One leucine, on a loop of the target, was touched by both chains of the starting antibody. That target was a KTSC domain-containing protein from Bacteroidota, or possibly one domain of it, and the binder was an antibody Fv. Every structure and binding outcome you will meet here was computed, and none was measured.

Target sequence: MPSTVINKYYYKPELRILTIVYNSGSVYDYLDVPQEVFDEFRAAYSKGIFLNREIKPRFAYHKRS

Starting antibody: VH: QVQLVQSGAEVKKPGSSVKVSCKASGGSISSFYVSWVRQAPGQGLEWMGWILPSSGRTNYAQKFQGRVIITADESSNTAYMELNSLKSEDTAVYYCAKLELEIDDYEDLTVLFYEDIWGQGTMVTVSS VL: DIVLTQTPLSLPVSLGDQASISCRSSQSLLYGDGNNSLHWYLQKPGQSPKLLIYKASNRASGVPDRFSGSGSGTDFTLKISRVEAEDLGVYFCSQHDYLKPGTFGAGTKLELK

Structure prediction before any mutation:
């Protein structure tokens, strides 16, 4: 079953914040994500799997209202 | 409901160090930034720095750079602030606070902090 | 560092008075999302500061509606429509940009005449 599909993502290197926008409209900001982790995420064959395995367990997040 | 409880008052001599603890309950300290703010007697509030406990990343006010060390222990759900080379002007109440985070926009990302929940404060007295 | 200048530093009142406190910022606190990063705290005697107003005009949970915040950019105002005894204490404005040091105003002491 495909993960809830990532619609868009944004990364602000100066803030080290990775923003994930899902097709559902949910928005999550992952905090203090290093550039090298973002580069791996961007290059991943499945960004949803990478997010679940490598980002969600390691980084705190802010959920937008 | 997050609550922050700090260690007790301390009396220190000039040149020594102090380490104040800030224990969170009702939530994981790994889920938010922790700010440290002090208030000298009869004076206003002075920001010292913050930590994101999940990563250990810190940011210190320039005035305290080199003297302050802010740390966190996720297993005990506690943040710490250590101030070295104490002087009499370091006599103050030291507060920890949960930084609430507001993020908006995507391309012009705006990240705002404000201290929404404060610890009870820890009096540190530096005298000969 | 962003300097926050509060006026007045002391505000003597009678209970029931309207009170108004100003905070002026050395730089604009209006961000691209339309929000102002200016917050107000009340510190009652012997207590830690407590959040009163966030983002210039939003009352924190449990804050009575007699408190209101206004302003934008560099000029901000906190108003109390009818001062009660529990409102006495020191009011601080603050700002904290993620990329810059957080700063506080010097405080305004609201006290009985």

The leucine was Leu15, which lay beside a surface formed mostly by strands. Target residues carry no prefix, while H: and L: mark the antibody's heavy and light chains, each numbered sequentially. Every round changed the best design so far, which we will call the reference, and was compared with it.

## Round 1: H:E102H + H:T110V

We begin in CDR-H3 with H:E102H + H:T110V, and predicted binding was improved. Neither position held a steady contact with the target, before or after. Removing a negative charge and swapping a hydroxyl for a methyl may have influenced the loop's shape, but the contacts offered no explanation, and neither change can be credited alone. Both were carried forward.

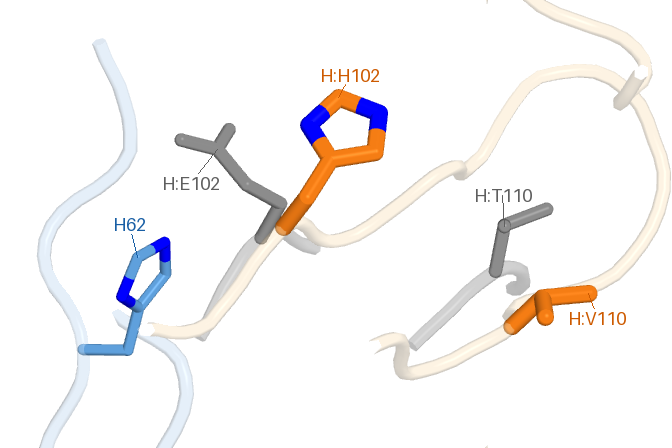
H:E102H + H:T110V near target His62, with old side chains in gray, new ones in orange and target residues in blue. Dashes in these pictures mark polar contacts in a single prediction; a bond that most other predictions lack is treated as absent in the text.

## Round 2: H:D104Y

With H:D104Y, also in CDR-H3, computed binding went up. The aspartate had made no lasting contact, and the tyrosine only grazed Arg64. Around it, H:Asp105 traded its packing and salt bridge with Arg64 for a hydrogen bond from its own backbone, and H:Asp108 lost its salt bridge to Lys12. Meanwhile, H:Tyr106 gained contact with Tyr10, and H:Tyr33 with Leu31. The benefit probably came from resettling this acidic loop. This design became the reference.

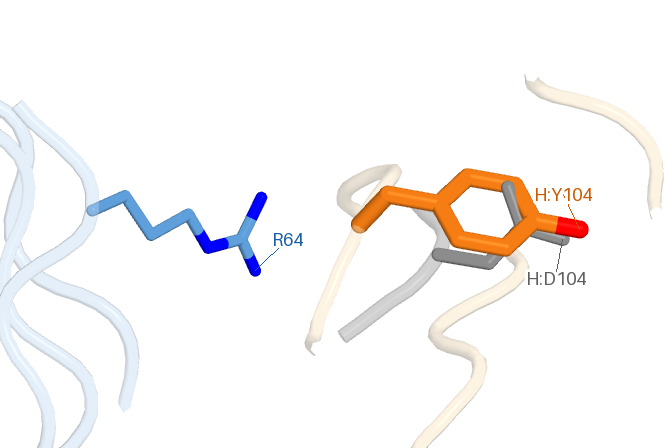
H:D104Y beside target Arg64.

## Round 3: L:L99Y

L:L99Y, in CDR-L3, left predicted binding essentially unchanged. Leucine and tyrosine both rested against Leu15, so the larger ring apparently added nothing that the leucine had not supplied. The reference stayed as it was.

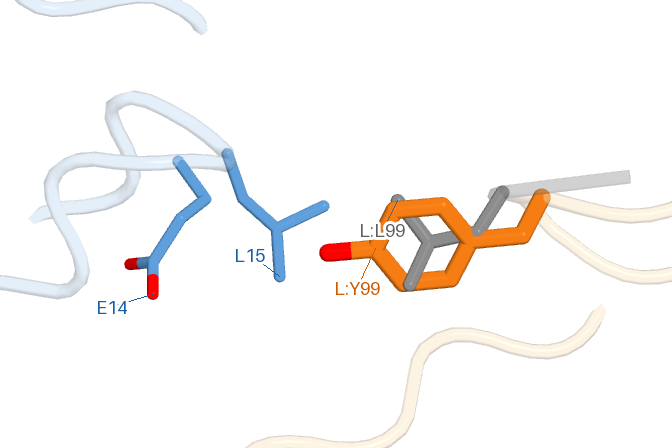
L:L99Y with target Glu14 and Leu15.

## Round 4: H:L109I + H:V111F

Back in CDR-H3, H:L109I + H:V111F made predicted affinity fall sharply. H:Leu109 had lain against Lys12, Leu15 and Ile17, while H:Val111 brushed the latter two. The variant could not be placed on the target with confidence. Branching near the backbone at H:109 or a bulky ring at H:111 could have spoiled the fit, but we cannot separate the two.

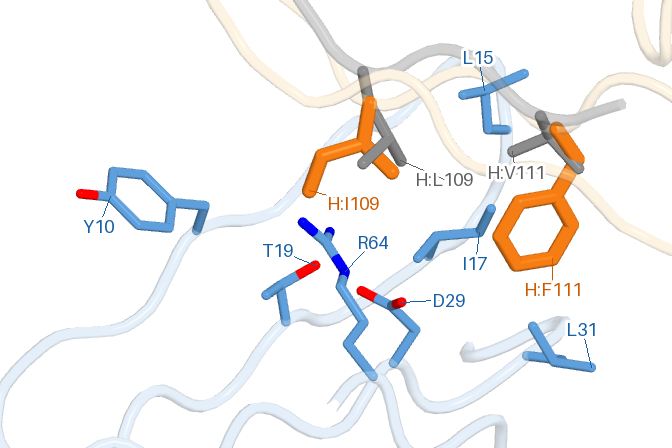
H:L109I + H:V111F among target residues including Leu15, Ile17 and Thr19.

## Round 5: H:L52P

For H:L52P, in CDR-H2, predicted binding was much weaker. The leucine had made a nonpolar contact with Leu31, whereas the proline lay against Asp32. H:Pro53 now met Leu31 and Ala60, and the backbone of H:Gly56 hydrogen-bonded to Asp32. However, H:Ser55 and H:Arg57 stopped packing against Asp32, and H:Tyr106 left Thr19. Two consecutive prolines may have forced the loop into a less suitable arrangement.

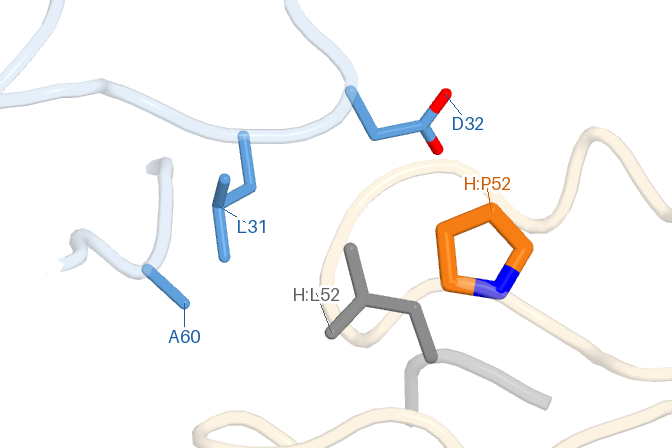
H:L52P with target Leu31, Asp32 and Ala60.

## Round 6: H:Y33L

The CDR-H1 change H:Y33L scored far below the reference in predicted binding. The tyrosine had leaned on Leu31, which the leucine scarcely reached. A new hydrogen bond from H:Arg57 to the backbone of Leu15 did not compensate. The ring's size and flat shape may have mattered, either against the target or in supporting neighboring loops.

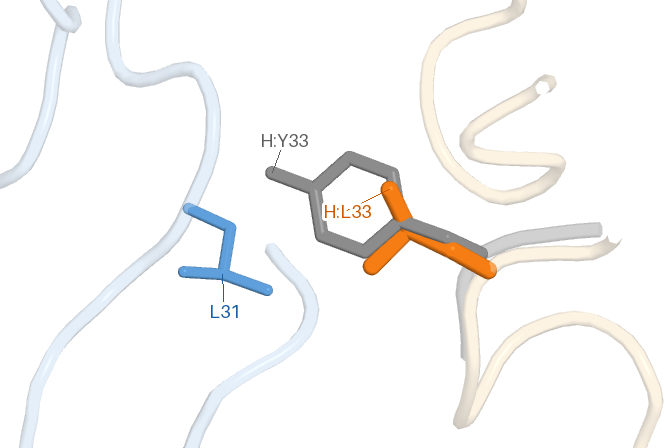
H:Y33L beside target Leu31.

## Round 7: H:L52I

H:L52I brought a steep fall in predicted affinity. Where leucine had anchored CDR-H2 against Leu31, isoleucine yielded no reliable model of the complex. The two are equally large and similarly hydrophobic, but isoleucine branches closer to the backbone. Taken with the proline result, this suggested that the position needed leucine's particular shape.

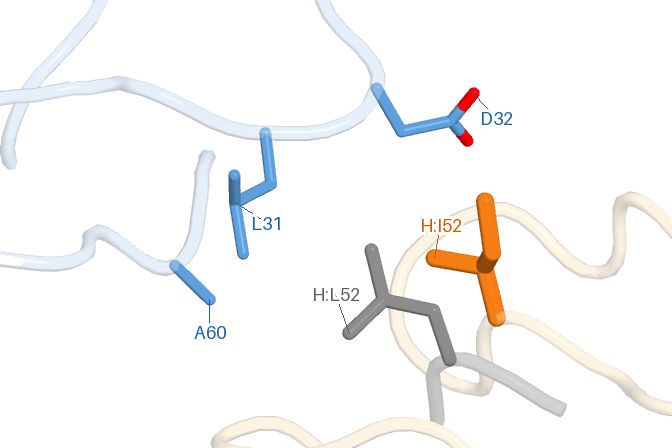
H:L52I with target Leu31, Asp32 and Ala60.

## Round 8: H:Y104E

When H:Y104E was made in CDR-H3, computed binding went down a long way. Like the tyrosine, the glutamate only skimmed Arg64, and it formed no salt bridge. L:Tyr98 gained a hydrogen bond to the backbone of Leu15, so lost contacts cannot explain the result. Both acids tried here fared worse than tyrosine, which hints that this loop was already carrying enough negative charge.

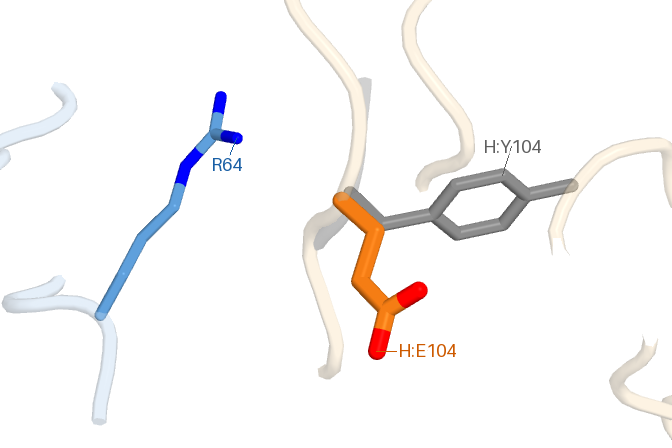
H:Y104E beside target Arg64.

## Round 9: L:L99I

L:L99I scored about level with the reference in predicted binding and was not adopted. Isoleucine kept the CDR-L3 contact with Leu15, as tyrosine had. With three differently shaped side chains doing equally well, this position appeared to be tolerant.

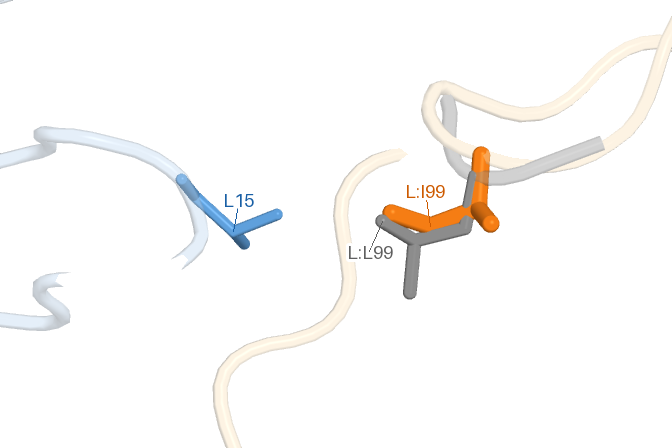
L:L99I beside target Leu15.

## Round 10: H:I103Q + L:Y98F

The pair H:I103Q + L:Y98F greatly reduced predicted binding. In the reference, H:Ile103 in CDR-H3 sat against Asp29 and His62, and L:Tyr98 in CDR-L3 against Leu15. No dependable placement emerged for the variant. One change put a flexible, polar amide where a hydrophobic group had been, and the other removed a hydroxyl. Either or both could have been responsible.

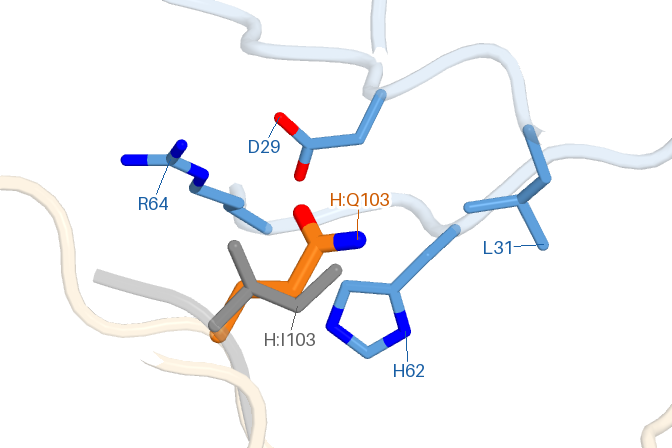
H:I103Q, with the variant laid onto the reference pose, near target Asp29, Leu31, His62 and Arg64.

## Round 11: H:Y106D + H:L109P

After H:Y106D + H:L109P, both in CDR-H3, predicted affinity held roughly steady. H:Tyr106 had covered Tyr10, Thr19 and Val21; the aspartate kept only Tyr10 but formed a salt bridge with Arg64. The proline retained Lys12 while giving up Leu15 and Ile17. H:Asp108 regained its salt bridge to Lys12, though H:Glu107 lost its backbone hydrogen bond to that lysine and H:Tyr33 left Leu31. New charge pairs may have offset lost packing. The reference was retained.

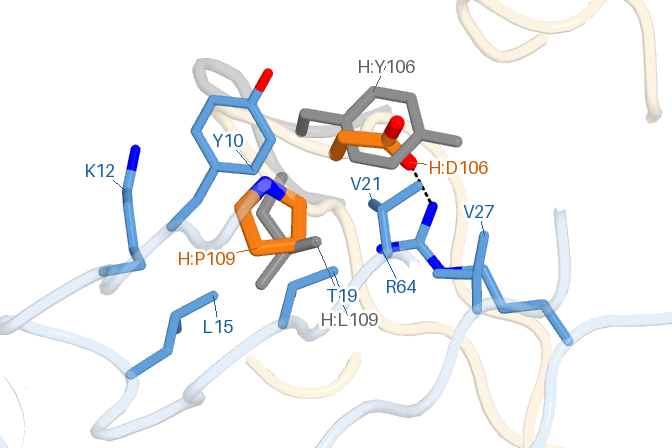
H:Y106D + H:L109P among target residues including Tyr10, Lys12, Thr19, Val21 and Arg64.

## Round 12: H:I103V

H:I103V, in CDR-H3, made predicted binding far weaker. Isoleucine had spanned Asp29 and His62, but valine, one carbon smaller, reached only His62. The hydrogen bond from L:Tyr98 to the Leu15 backbone reappeared without rescuing it. Filling the space across these two strand residues seemed to be important.

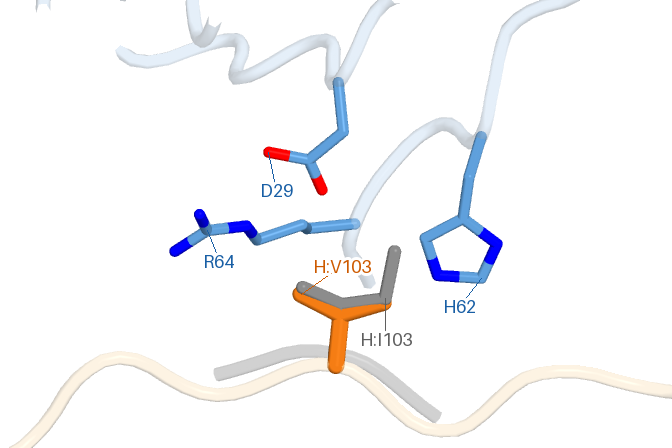
H:I103V with target Asp29, His62 and Arg64.

## Round 13: H:L109E

Computed binding went down steeply with H:L109E, another CDR-H3 change. The leucine had nestled against Lys12, Leu15 and Ile17, and with glutamate the binding geometry became uncertain. An acid might in principle pair with Lys12, but it would also lie beside two hydrophobic side chains. Shielding a charge from water there was plausibly too costly.

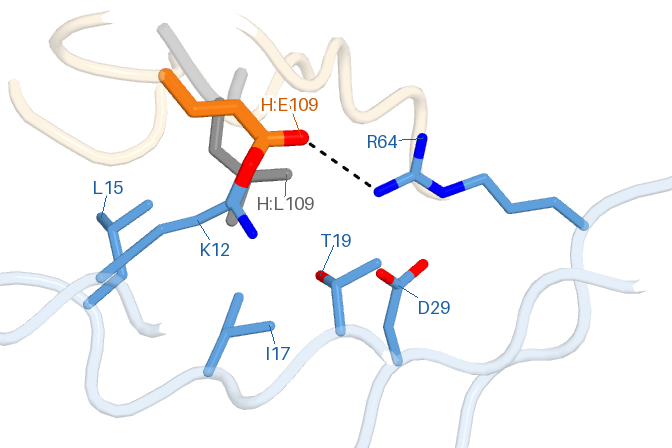
H:L109E among target residues including Lys12, Leu15 and Ile17.

## Round 14: H:R57Y

With H:R57Y, in CDR-H2, predicted affinity fell substantially. The arginine had packed against Asp32 and formed a salt bridge with it, despite lying close to the like-charged Arg16. Tyrosine removed that repulsion and touched both residues, and L:Tyr98 again hydrogen-bonded to the Leu15 backbone. The missing salt bridge evidently outweighed those gains.

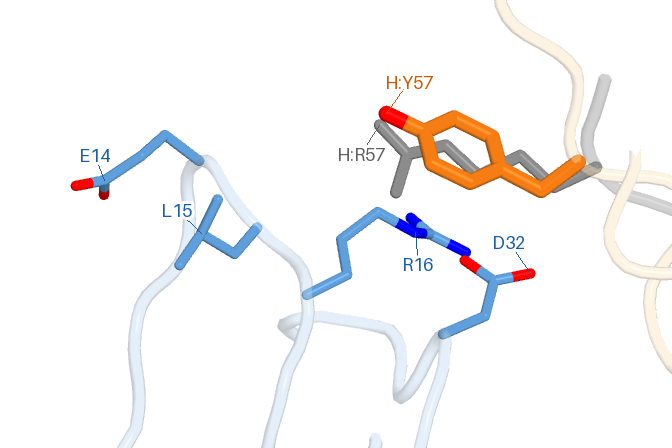
H:R57Y with target Glu14, Leu15, Arg16 and Asp32.

## Round 15: H:Y106G

H:Y106G reduced predicted binding. The tyrosine had stretched from CDR-H3 across Tyr10, Thr19 and Val21, whereas glycine held no contact. H:Glu107 lost both its packing on Tyr10 and its backbone hydrogen bond to Lys12, and H:Asp105 exchanged its backbone bond to Arg64 for a salt bridge. Removing the ring probably left the strand surface uncovered and loosened the loop.

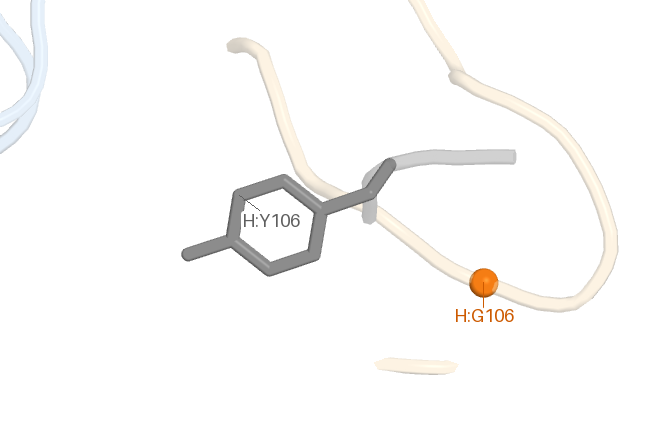
H:Y106G, with the old binder laid onto the new pose and no target residue near enough to draw.

## Round 16: H:R57K

H:R57K, in CDR-H2, scored well below the reference, a large loss in predicted binding. Lysine kept the positive charge and still touched Asp32, but made no salt bridge with it. Farther away, H:Tyr106 lost Tyr10 and Thr19, and H:Asp105 lost its backbone bond to Arg64, although H:Asp108 paired with Lys12. Since tyrosine had also lost the bridge, arginine's reach and broad guanidinium group were likely what suited Asp32.

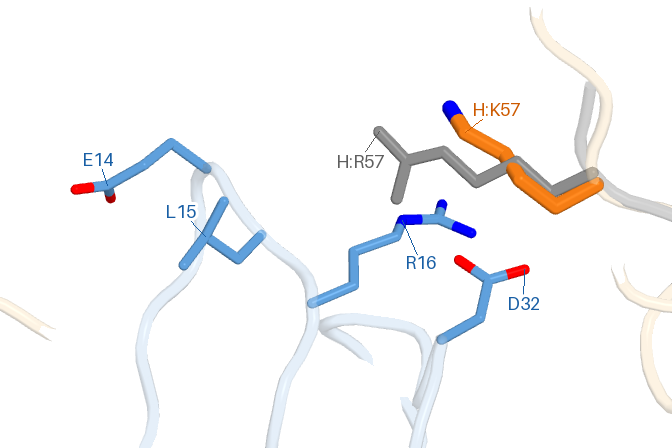
H:R57K with target Glu14, Leu15, Arg16 and Asp32.

## Round 17: H:L109P

With H:L109P alone in CDR-H3, predicted affinity rose. Of the leucine's partners, proline kept Lys12 and released Leu15 and Ile17. H:Tyr106 extended onto Val27 and Arg64, and H:Asp108 formed a salt bridge with Lys12. Against that, H:Glu107 lost its backbone bond to Lys12, H:Tyr33 left Leu31, and L:Leu99 left Leu15.

Proline restricts the backbone, and it may have held the loop in a shape that presented its neighbors better. The comparison with round 11 also implied that H:Y106D had cancelled this benefit. The proline was kept.

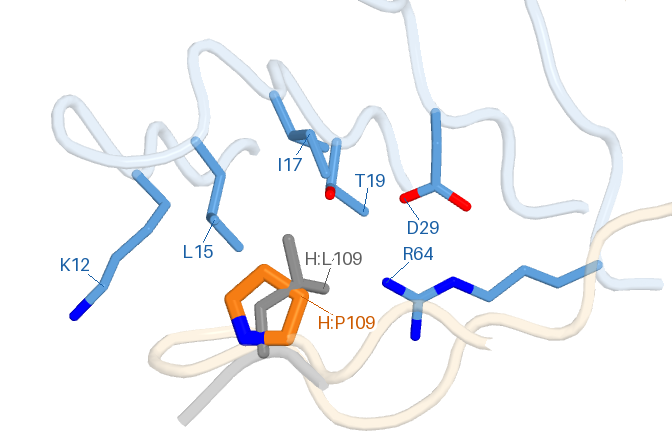
H:L109P among target residues including Lys12, Leu15, Ile17 and Arg64.

## What the predictions favored

The best design was that of round 17, carrying H:E102H + H:D104Y + H:L109P + H:T110V. Its predicted binding was far stronger than that of the starting antibody, and its interface was modeled with confidence.

Final antibody: VH: QVQLVQSGAEVKKPGSSVKVSCKASGGSISSFYVSWVRQAPGQGLEWMGWILPSSGRTNYAQKFQGRVIITADESSNTAYMELNSLKSEDTAVYYCAKLELHIYDYEDPVVLFYEDIWGQGTMVTVSS VL: DIVLTQTPLSLPVSLGDQASISCRSSQSLLYGDGNNSLHWYLQKPGQSPKLLIYKASNRASGVPDRFSGSGSGTDFTLKISRVEAEDLGVYFCSQHDYLKPGTFGAGTKLELK

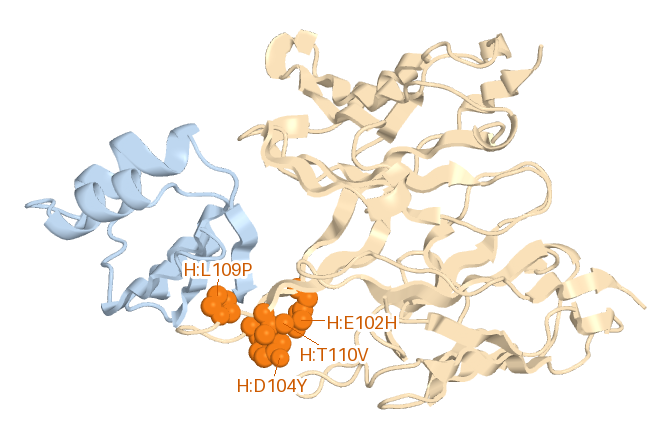
The final complex, with the target in pale blue, the binder in pale orange and side chains that differ from the start as orange spheres.

So what did this target want? On its strands, the predictions favored a broad aromatic side chain, H:Tyr106, covering Tyr10, Thr19, Val21, Val27 and Arg64. They also favored isoleucine at H:103 to span Asp29 and His62, with H:Leu101 alongside on His62. H:Asp108 supplied an acid for Lys12, and the backbone of H:Asp105 engaged Arg64.

Around Leu31 and Asp32, they favored exact shapes: leucine at H:52 for Leu31, and arginine at H:57 for Asp32, which H:Ser55 also hydrogen-bonded. Tyrosine was preferred to leucine at H:33, although its direct contact was gone by the end. Leu15 was covered by L:Tyr98, while L:99 accepted all three side chains tried.

All four retained changes lay in CDR-H3 and made little direct contact, which suggests that they helped by shaping the loop. The predictions favored proline at H:109 and tyrosine at H:104. They argued against acids at those two positions, against shrinking H:103 or H:106, and against assuming that a conservative swap is safe. Leucine to isoleucine at H:52, isoleucine to valine at H:103 and arginine to lysine at H:57 each cost a great deal of predicted binding.